The target is diaminopimelate epimerase from a member of the Aerococcaceae, and the chain used here may be only one domain of it. This bacterial enzyme interconverts two stereoisomers of diaminopimelate, on the route to lysine and cell-wall building blocks.

Target sequence: MPTQYTYTVEPHHSAAVIGSGGLDVLSTPMLIAYMENAAYLTCQEQLDDTQSTVGAQFSIQHLAPSAIQDTITVIIDYIRHEARQYYFELSAHDSNGKIATANHTRVVINKDKFMARIKT

The binder is a nanobody, a single antibody domain that reaches its target mainly through three loops, CDR1 to CDR3. Residues are numbered sequentially along each chain.

Starting nanobody: QVQLQESGGGLVQAGGSLRLSCAASGRTSSIYAMGWFRQAPGKEREFVAPIIWSNGQTNYADSVKGRFTISRDNAKNTVYLQMNSLKPEDTAVYYCAAITPGPNGLLEAYWGQGTQVTVSS

In silico complex, binder last:
């Protein structure tokens, strides 16, 4: 089965509500959040509890609007793991078809070490 | 998490005014936005007016622009909705929402129980 994840466009995920635009449609920031969540969960399936991943790059083409309450399917179209990095190609679809494509890079980190470097 | 206490609904004649209040308590330091939604019988819940907590940016549904005003009191973690020139079409249950980051990086909403606003002609 292809790796995929589903999300419902909640009323509070619209551009009008979160302030990224004026229209009551799925916001690009929340669509990015769905797609990054999918990539993160995919990485976590391969890692133990001492490890995680952090996003280092994300590019998106948001091709079509989606209505509140629609279902968004995020598909992992391509994944490659080299050294400490995961490279993704992602797509998203709503009930009307493809709404986005994206490229995304995640970096594997040790959770405690990473958090220690931030806290001083 | 976040608890919301709404007040101020009721019955009013067309052309009248009401003011709704919503106070947030609990883990309020992570609130991204607060605002008002409404749901009329047989319809889906729709946004009315959000306010972004960090900078006070507001927005309004087209159906309420110029008649409704959202405001806030940061010290009390409270938002208000001043509703003027009310129309029968404004009849709905009004819900306060607090919007916060969730554990998966998605925004989550906490909802009040709702307060009925009824506008008679």
């Amino acid at each position: 089965m292809p790796t995929q994840y589903t999300y419902t466009v909640e009323p509070h995920h619209s551009a009008a509500v979160i302030g990224s635009g004026g229209l009551d449609v799925l916001s690009t920031p929340m669509l990015i959040a769905y797609m990054e969540n999918a990539a993160y969960l995919t990485c976590q399936e391969q890692l133990d509890d001492t490890q995680s991943t952090v996003g280092a790059q994300f590019s998106i083409q948001h091709l079509a609007p989606s209505a509140i309450q629609d279902t968004i399917t995020v598909i992992i179209d391509y994944i490659r793991h080299e050294a400490r990095q995961y490279y993704f190609e992602l797509s998203a679809h709503d009930s009307n078809g493809k709404i986005a494509t994206a490229n995304h890079t995640r970096v594997v980190i040790n959770k405690d070490k990473f958090m220690a470097r931030i806290k001083t | 998490q976040v608890q919301l206490q709404e007040s101020g609904g009721g019955l009013v004649q067309a052309g009248g005014s009401l003011r709704l209040s919503c106070a947030a308590s609990g883990r309020t330091s992570s609130i991204y936005a607060m605002g008002w939604f409404r749901q009329a019988p047989g319809k889906e819940r729709e946004f009315v007016a959000p306010i972004i907590w960090s900078n006070g940016q507001t927005n309004y549904a087209d159906s309420v622009k110029g008649r409704f005003t959202i405001s806030r009191d940061n010290a009390k973690n409270t938002v208000y909705l001043q509703m003027n020139s009310l129309k029968p079409e404004d009849t709905a249950v009004y819900y306060c929402a607090a919007i916060t980051p969730g554990p998966n990086g998605l925004l989550e909403a906490y909802w009040g129980q709702g307060t009925q606003v009824t506008v008679s002609s």

The target site is built mostly from helices. These supply P11, H12, H13, A16, V17, I18, M30, A33, Y34 and N37, with Y7 and Q69 coming from strands and G19, G21, G22 and D24 from loops. It is largely a nonpolar surface, edged by histidines and a few polar groups.

In the starting model, CDR3 covers much of this surface. Binder L106 sits among target Y7, M30, A33 and Y34. Its neighbor L107 touches I18 and M30 with its side chain, while its backbone hydrogen-bonds to H12 and H13. I99 and A109 lie against H12, and the backbone of N104 hydrogen-bonds to N37. From CDR1, the Y32 side chain hydrogen-bonds to the backbone of I18 and also rests on that residue. In CDR2, P50 meets V17, I52 meets I18, and the N59 side chain hydrogen-bonds to the backbone of A16. Framework residues F37 and F47 add contacts around P11, H12, A16, V17 and D24.

The structures are models, and every effect on binding described here comes from a computed interface score, not from an experiment.

## L106->I

The predicted affinity of the L106->I variant, set against the template, comes out ahead. Position 106 is in CDR3, where the original leucine touches target Y7, M30, A33 and Y34. Isoleucine keeps all four contacts and adds one to N37. The two side chains are equally greasy and have the same number of atoms, so the gain probably reflects shape: isoleucine branches closer to the backbone and seems to fill this pocket a little better. I106 is carried forward into the template.

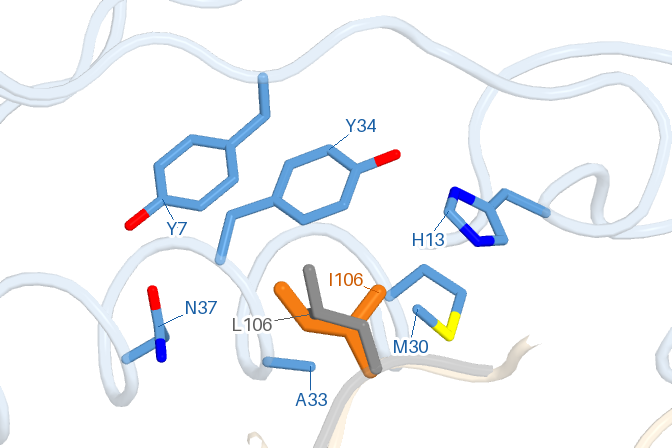
Close-up of L106->I, with the old side chain in gray, the new one in orange and target residues Y7, H13, M30, A33, Y34 and N37 in blue. Only one of the repeated predictions is pictured each time, with dashes for its possible hydrogen bonds; the description keeps to bonds found in a majority of the models.

## I99->N

Following I99->N, binding to the target is predicted to be greatly reduced. I99, in CDR3, lies against target H12 through a purely nonpolar side chain. Asparagine still touches H12 and even gains a hydrogen bond from its side chain to the H12 backbone. That extra bond evidently does not pay its way in the model. A likely reason is that a polar amide replaces a greasy side chain at a buried contact. The template keeps I99.

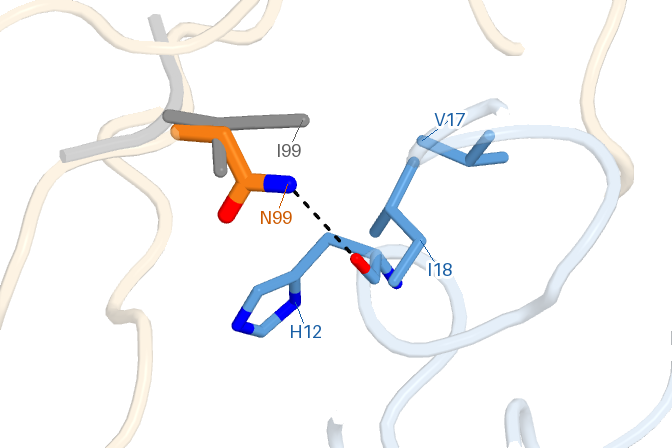
Close-up of I99->N beside target residues H12, V17 and I18.

## I99->H

The entry for I99->H lists its predicted effect on binding as unfavorable. The template's isoleucine and the new histidine both touch target H12, so the list of contacts does not change. What changes is the character of the side chain: histidine is a polar ring where isoleucine is nonpolar, and that loss of greasy surface may account for the weaker result. I99 stays in place.

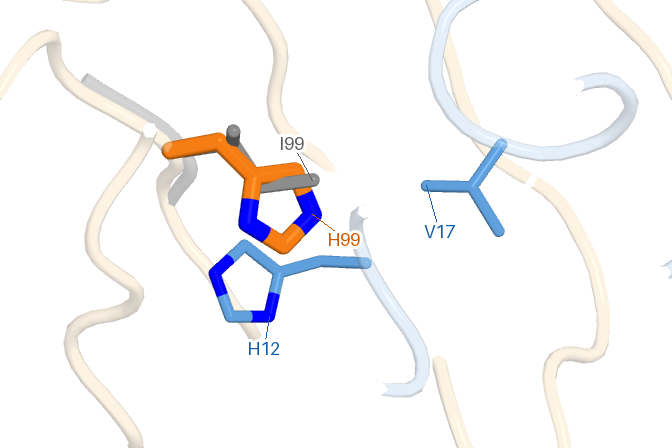
Close-up of I99->H beside target residues H12 and V17.

## Y32->E

The predicted affinity of the Y32->E variant, set against the template, comes out behind. In CDR1, the Y32 side chain does two jobs at once, hydrogen-bonding to the backbone of target I18 and lying against the same residue. Glutamate holds no lasting contact with the target, so both are lost. The inference is that a charged, non-aromatic side chain cannot stand in for tyrosine next to a nonpolar isoleucine. The template retains Y32.

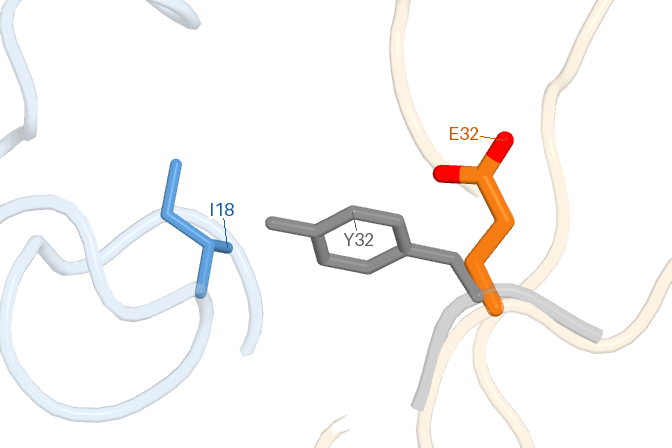
Close-up of Y32->E beside target residue I18.

## L107->F

Following L107->F, binding to the target is predicted to be enhanced. In the template, which already carries I106, the L107 side chain touches target M30 while its backbone hydrogen-bonds to H12 and H13. Phenylalanine leaves those backbone bonds intact and reaches both I18 and M30. Its larger, aromatic side chain offers more nonpolar surface, which is the probable source of the gain. F107 joins I106 in the template.

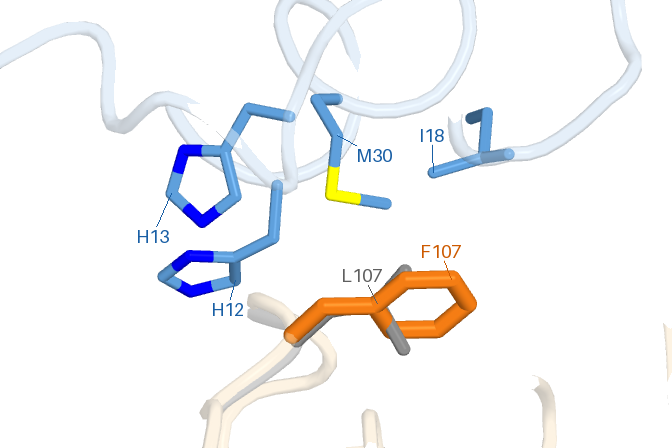
Close-up of L107->F beside target residues H12, H13, I18 and M30.

## F107->V

The entry for F107->V lists its predicted effect on binding as strongly unfavorable. The template's F107 covers target I18 and M30, and its backbone bonds to H12 and H13. With valine, the model no longer finds a placement it can trust, so no contacts can be read for the mutant. Valine is nonpolar too, but much smaller, and it probably leaves too little surface to cover I18 and M30. F107 is kept.

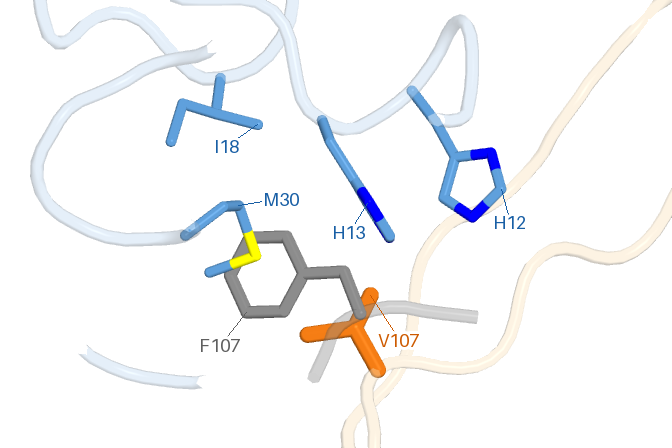
Close-up of F107->V, with the variant laid onto the earlier design's pose, beside target residues H12, H13, I18 and M30.

## F107->Y

The predicted affinity of the F107->Y variant, set against the template, comes out behind. Tyrosine reproduces every contact of F107: the backbone hydrogen bonds to target H12 and H13, and the side-chain contacts with I18 and M30. Elsewhere, binder I52 in CDR2 loses its contact with I18. Tyrosine is essentially phenylalanine plus a hydroxyl, so the penalty may come from placing that polar group in nonpolar surroundings where it gains no listed partner. The template is unchanged.

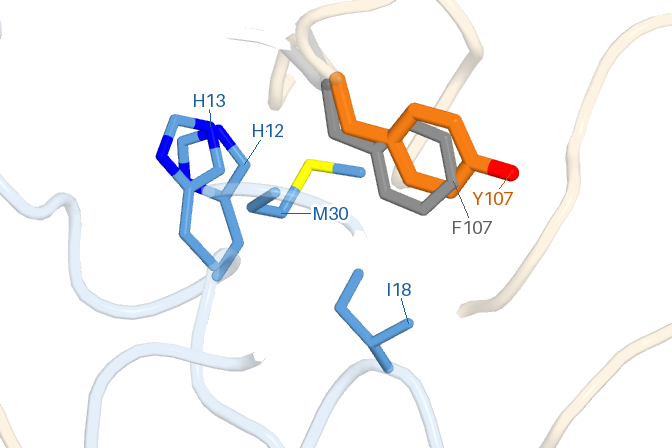
Close-up of F107->Y beside target residues H12, H13, I18 and M30.

## Y32->P

Following Y32->P, binding to the target is predicted to be greatly reduced. The template's Y32 hydrogen-bonds through its side chain to the I18 backbone and rests on I18. Proline has no side-chain group able to make that bond, and its ring restricts the backbone of the loop. The model cannot place this mutant reliably, so the cause remains an inference, but losing the tyrosine's anchoring role is a plausible one. Y32 remains.

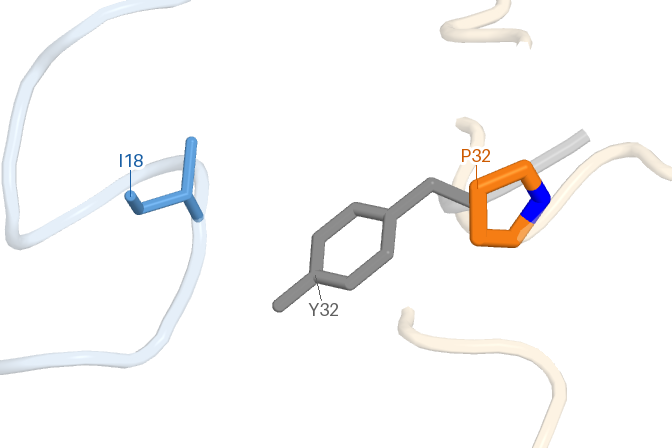
Close-up of Y32->P, with the variant laid onto the earlier design's pose, beside target residue I18.

## Y32->N

The entry for Y32->N lists its predicted effect on binding as unfavorable. Asparagine can form hydrogen bonds, yet here it keeps no stable contact with the target, and the tyrosine's bond and side-chain contact at I18 both disappear. Binder N104 in CDR3 picks up a contact with target N37, which does not make up the difference. Asparagine is probably too small and too polar to replace the aromatic side chain. The template stays as it was.

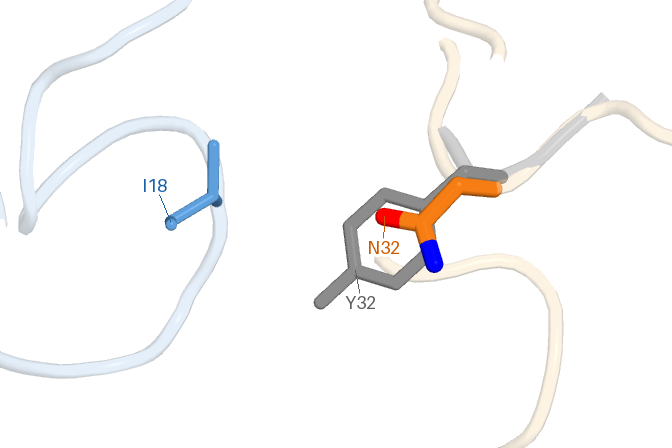
Close-up of Y32->N beside target residue I18.

## I106->L

The predicted affinity of the I106->L variant, set against the template, comes out behind. This substitution restores the original leucine, now with F107 beside it. I106 touches target Y7, A33, Y34 and N37; leucine keeps the first three and loses N37. Since the two side chains match in size and polarity, shape is again the likely difference, and the preference for isoleucine holds with either leucine or phenylalanine at 107. I106 stays.

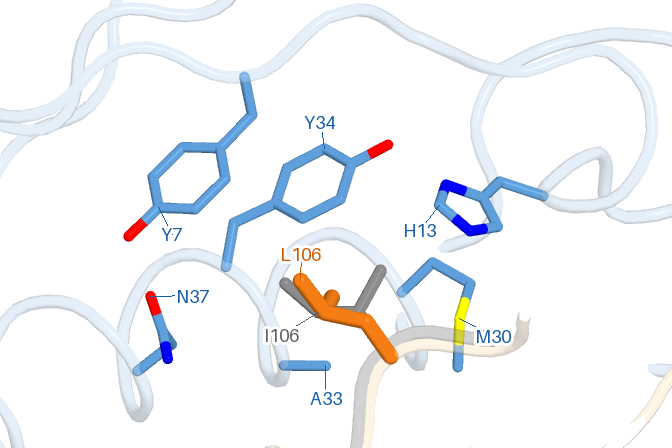
Close-up of I106->L beside target residues Y7, H13, M30, A33, Y34 and N37.

## G105->V

Following G105->V, binding to the target is predicted to be greatly reduced. G105, in CDR3 just before the two substituted positions, makes only marginal contact with target M30 and A33. Valine gains a firmer contact with A33, but the design suffers heavily all the same. Glycine has no side chain and is unusually flexible, so the added bulk may disturb the loop or crowd its neighbors, although the contacts alone do not show this. The template keeps G105.

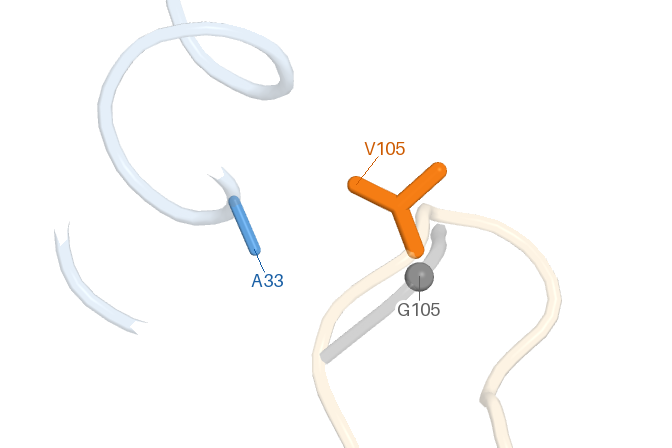
Close-up of G105->V beside target residue A33.

## F107->W

The entry for F107->W lists its predicted effect on binding as strongly unfavorable. F107 fits against target I18 and M30 while its backbone holds H12 and H13. Tryptophan is also aromatic, but bulkier, and the model gives no dependable arrangement for it. The space that accepts phenylalanine is probably too tight for the larger ring system. F107 is retained.

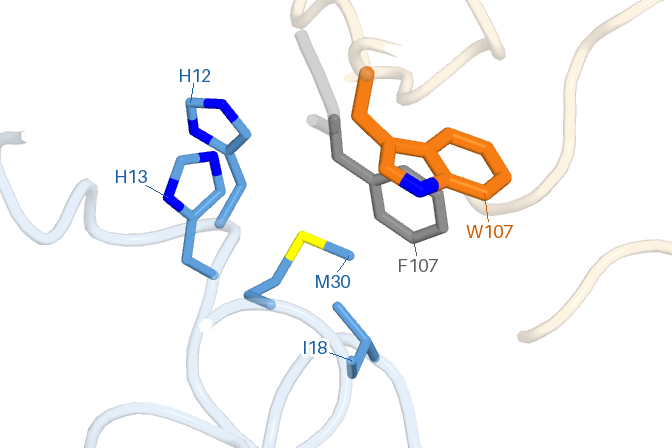
Close-up of F107->W, with the variant laid onto the earlier design's pose, beside target residues H12, H13, I18 and M30.

## I99->L

The predicted affinity of the I99->L variant, set against the template, comes out behind. Leucine touches target H12 just as isoleucine does, and new contacts appear elsewhere: binder E44 with Q69, and N104 with N37. On contacts alone this mutant should not lose, so they do not explain the result. A subtle difference in side-chain shape is possible, as leucine is no less greasy than isoleucine. I99 stays.

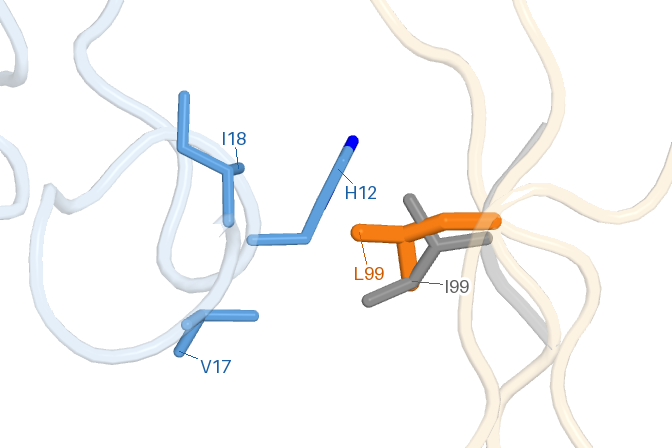
Close-up of I99->L beside target residues H12, V17 and I18.

## Y32->G

Following Y32->G, binding to the target is predicted to be greatly reduced. Glycine removes the whole side chain that hydrogen-bonds to the I18 backbone and covers I18. The mutant has no trustworthy modelled placement, which is consistent with the loss of an anchor in CDR1, though it does not prove it. The template still carries Y32.

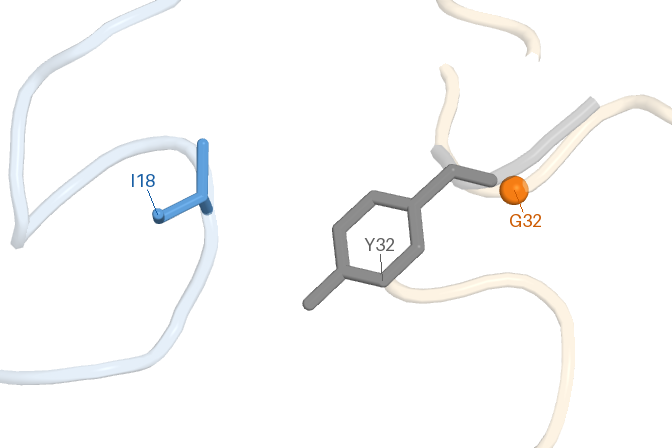
Close-up of Y32->G, with the variant laid onto the earlier design's pose, beside target residue I18.

## Y32->M

The entry for Y32->M lists its predicted effect on binding as strongly unfavorable. Methionine is long and nonpolar, so it might be expected to cover target I18, but it lacks the hydroxyl and the aromatic ring of tyrosine. The model fails to settle on a credible pose. Greasiness alone, it seems, is not enough at this position. Y32 is kept.

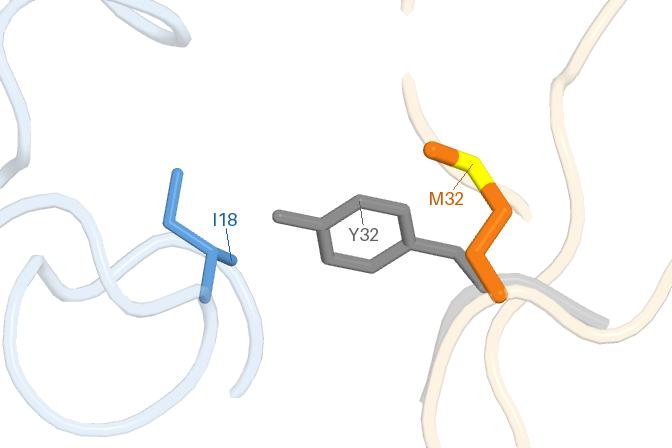
Close-up of Y32->M, with the variant laid onto the earlier design's pose, beside target residue I18.

## I106->D

The predicted affinity of the I106->D variant, set against the template, comes out far behind. I106 sits among target Y7, A33, Y34 and N37, a mostly nonpolar setting. Aspartate is smaller and negatively charged, and no reliable pose emerges for it. The cost of burying a charge there is the likely reason. The template stands, with I106 and F107.

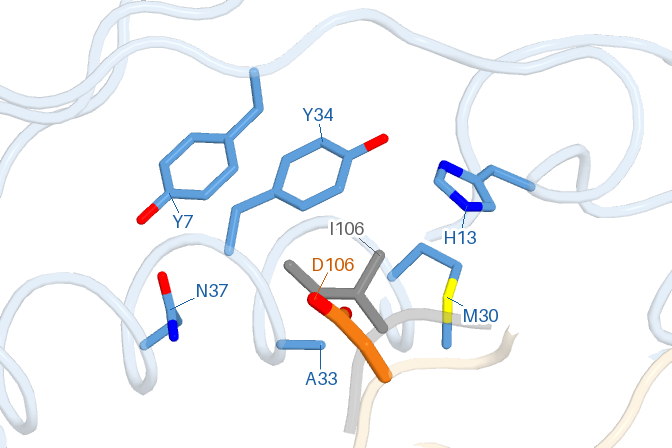
Close-up of I106->D, with the variant laid onto the earlier design's pose, beside target residues Y7, H13, M30, A33, Y34 and N37.

## The final design

The best design overall is the starting nanobody with two substitutions, L106->I and L107->F, and it is predicted to bind better than the start. Its interface is modelled with confidence.

Final nanobody: QVQLQESGGGLVQAGGSLRLSCAASGRTSSIYAMGWFRQAPGKEREFVAPIIWSNGQTNYADSVKGRFTISRDNAKNTVYLQMNSLKPEDTAVYYCAAITPGPNGIFEAYWGQGTQVTVSS

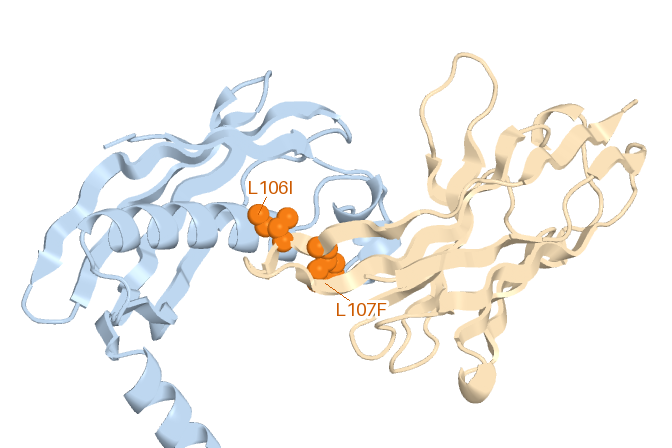
The whole final complex, with the target in pale blue, the binder in pale orange and the side chains that differ from the start as orange spheres.

## What this target wants from a binder

The predictions favor a nonpolar CDR3 surface held in place by a tyrosine in CDR1. At position 106, facing Y7, A33, Y34 and N37, they favor isoleucine: leucine is weaker in both backgrounds tried, and aspartate is much worse. At 107, over I18 and M30, they favor phenylalanine. Leucine and tyrosine fall behind it, and valine and tryptophan fall much further, which points to a nonpolar aromatic side chain of intermediate size.

Position 99, against H12, is best left as isoleucine. Polar asparagine and histidine both cost affinity in the model, and so does leucine, for reasons the contacts leave open. A new hydrogen bond there did not rescue asparagine, a reminder that adding a polar contact is no guarantee of a gain.

Position 32 favors tyrosine, which combines a hydrogen bond to the I18 backbone with contact against I18 itself. Charged, polar, nonpolar and minimal replacements all do worse. Position 105 appears to need glycine, though valine is the only alternative tested.

The predictions therefore advise against charge or extra polarity where CDR3 meets the helices, against side chains too small or too large at 107, and against bulk at 105. The remaining contacts, from F37, F47, P50, I52, N59 and A109, belong to the modelled interface, but no substitution tests them, so their individual importance remains open.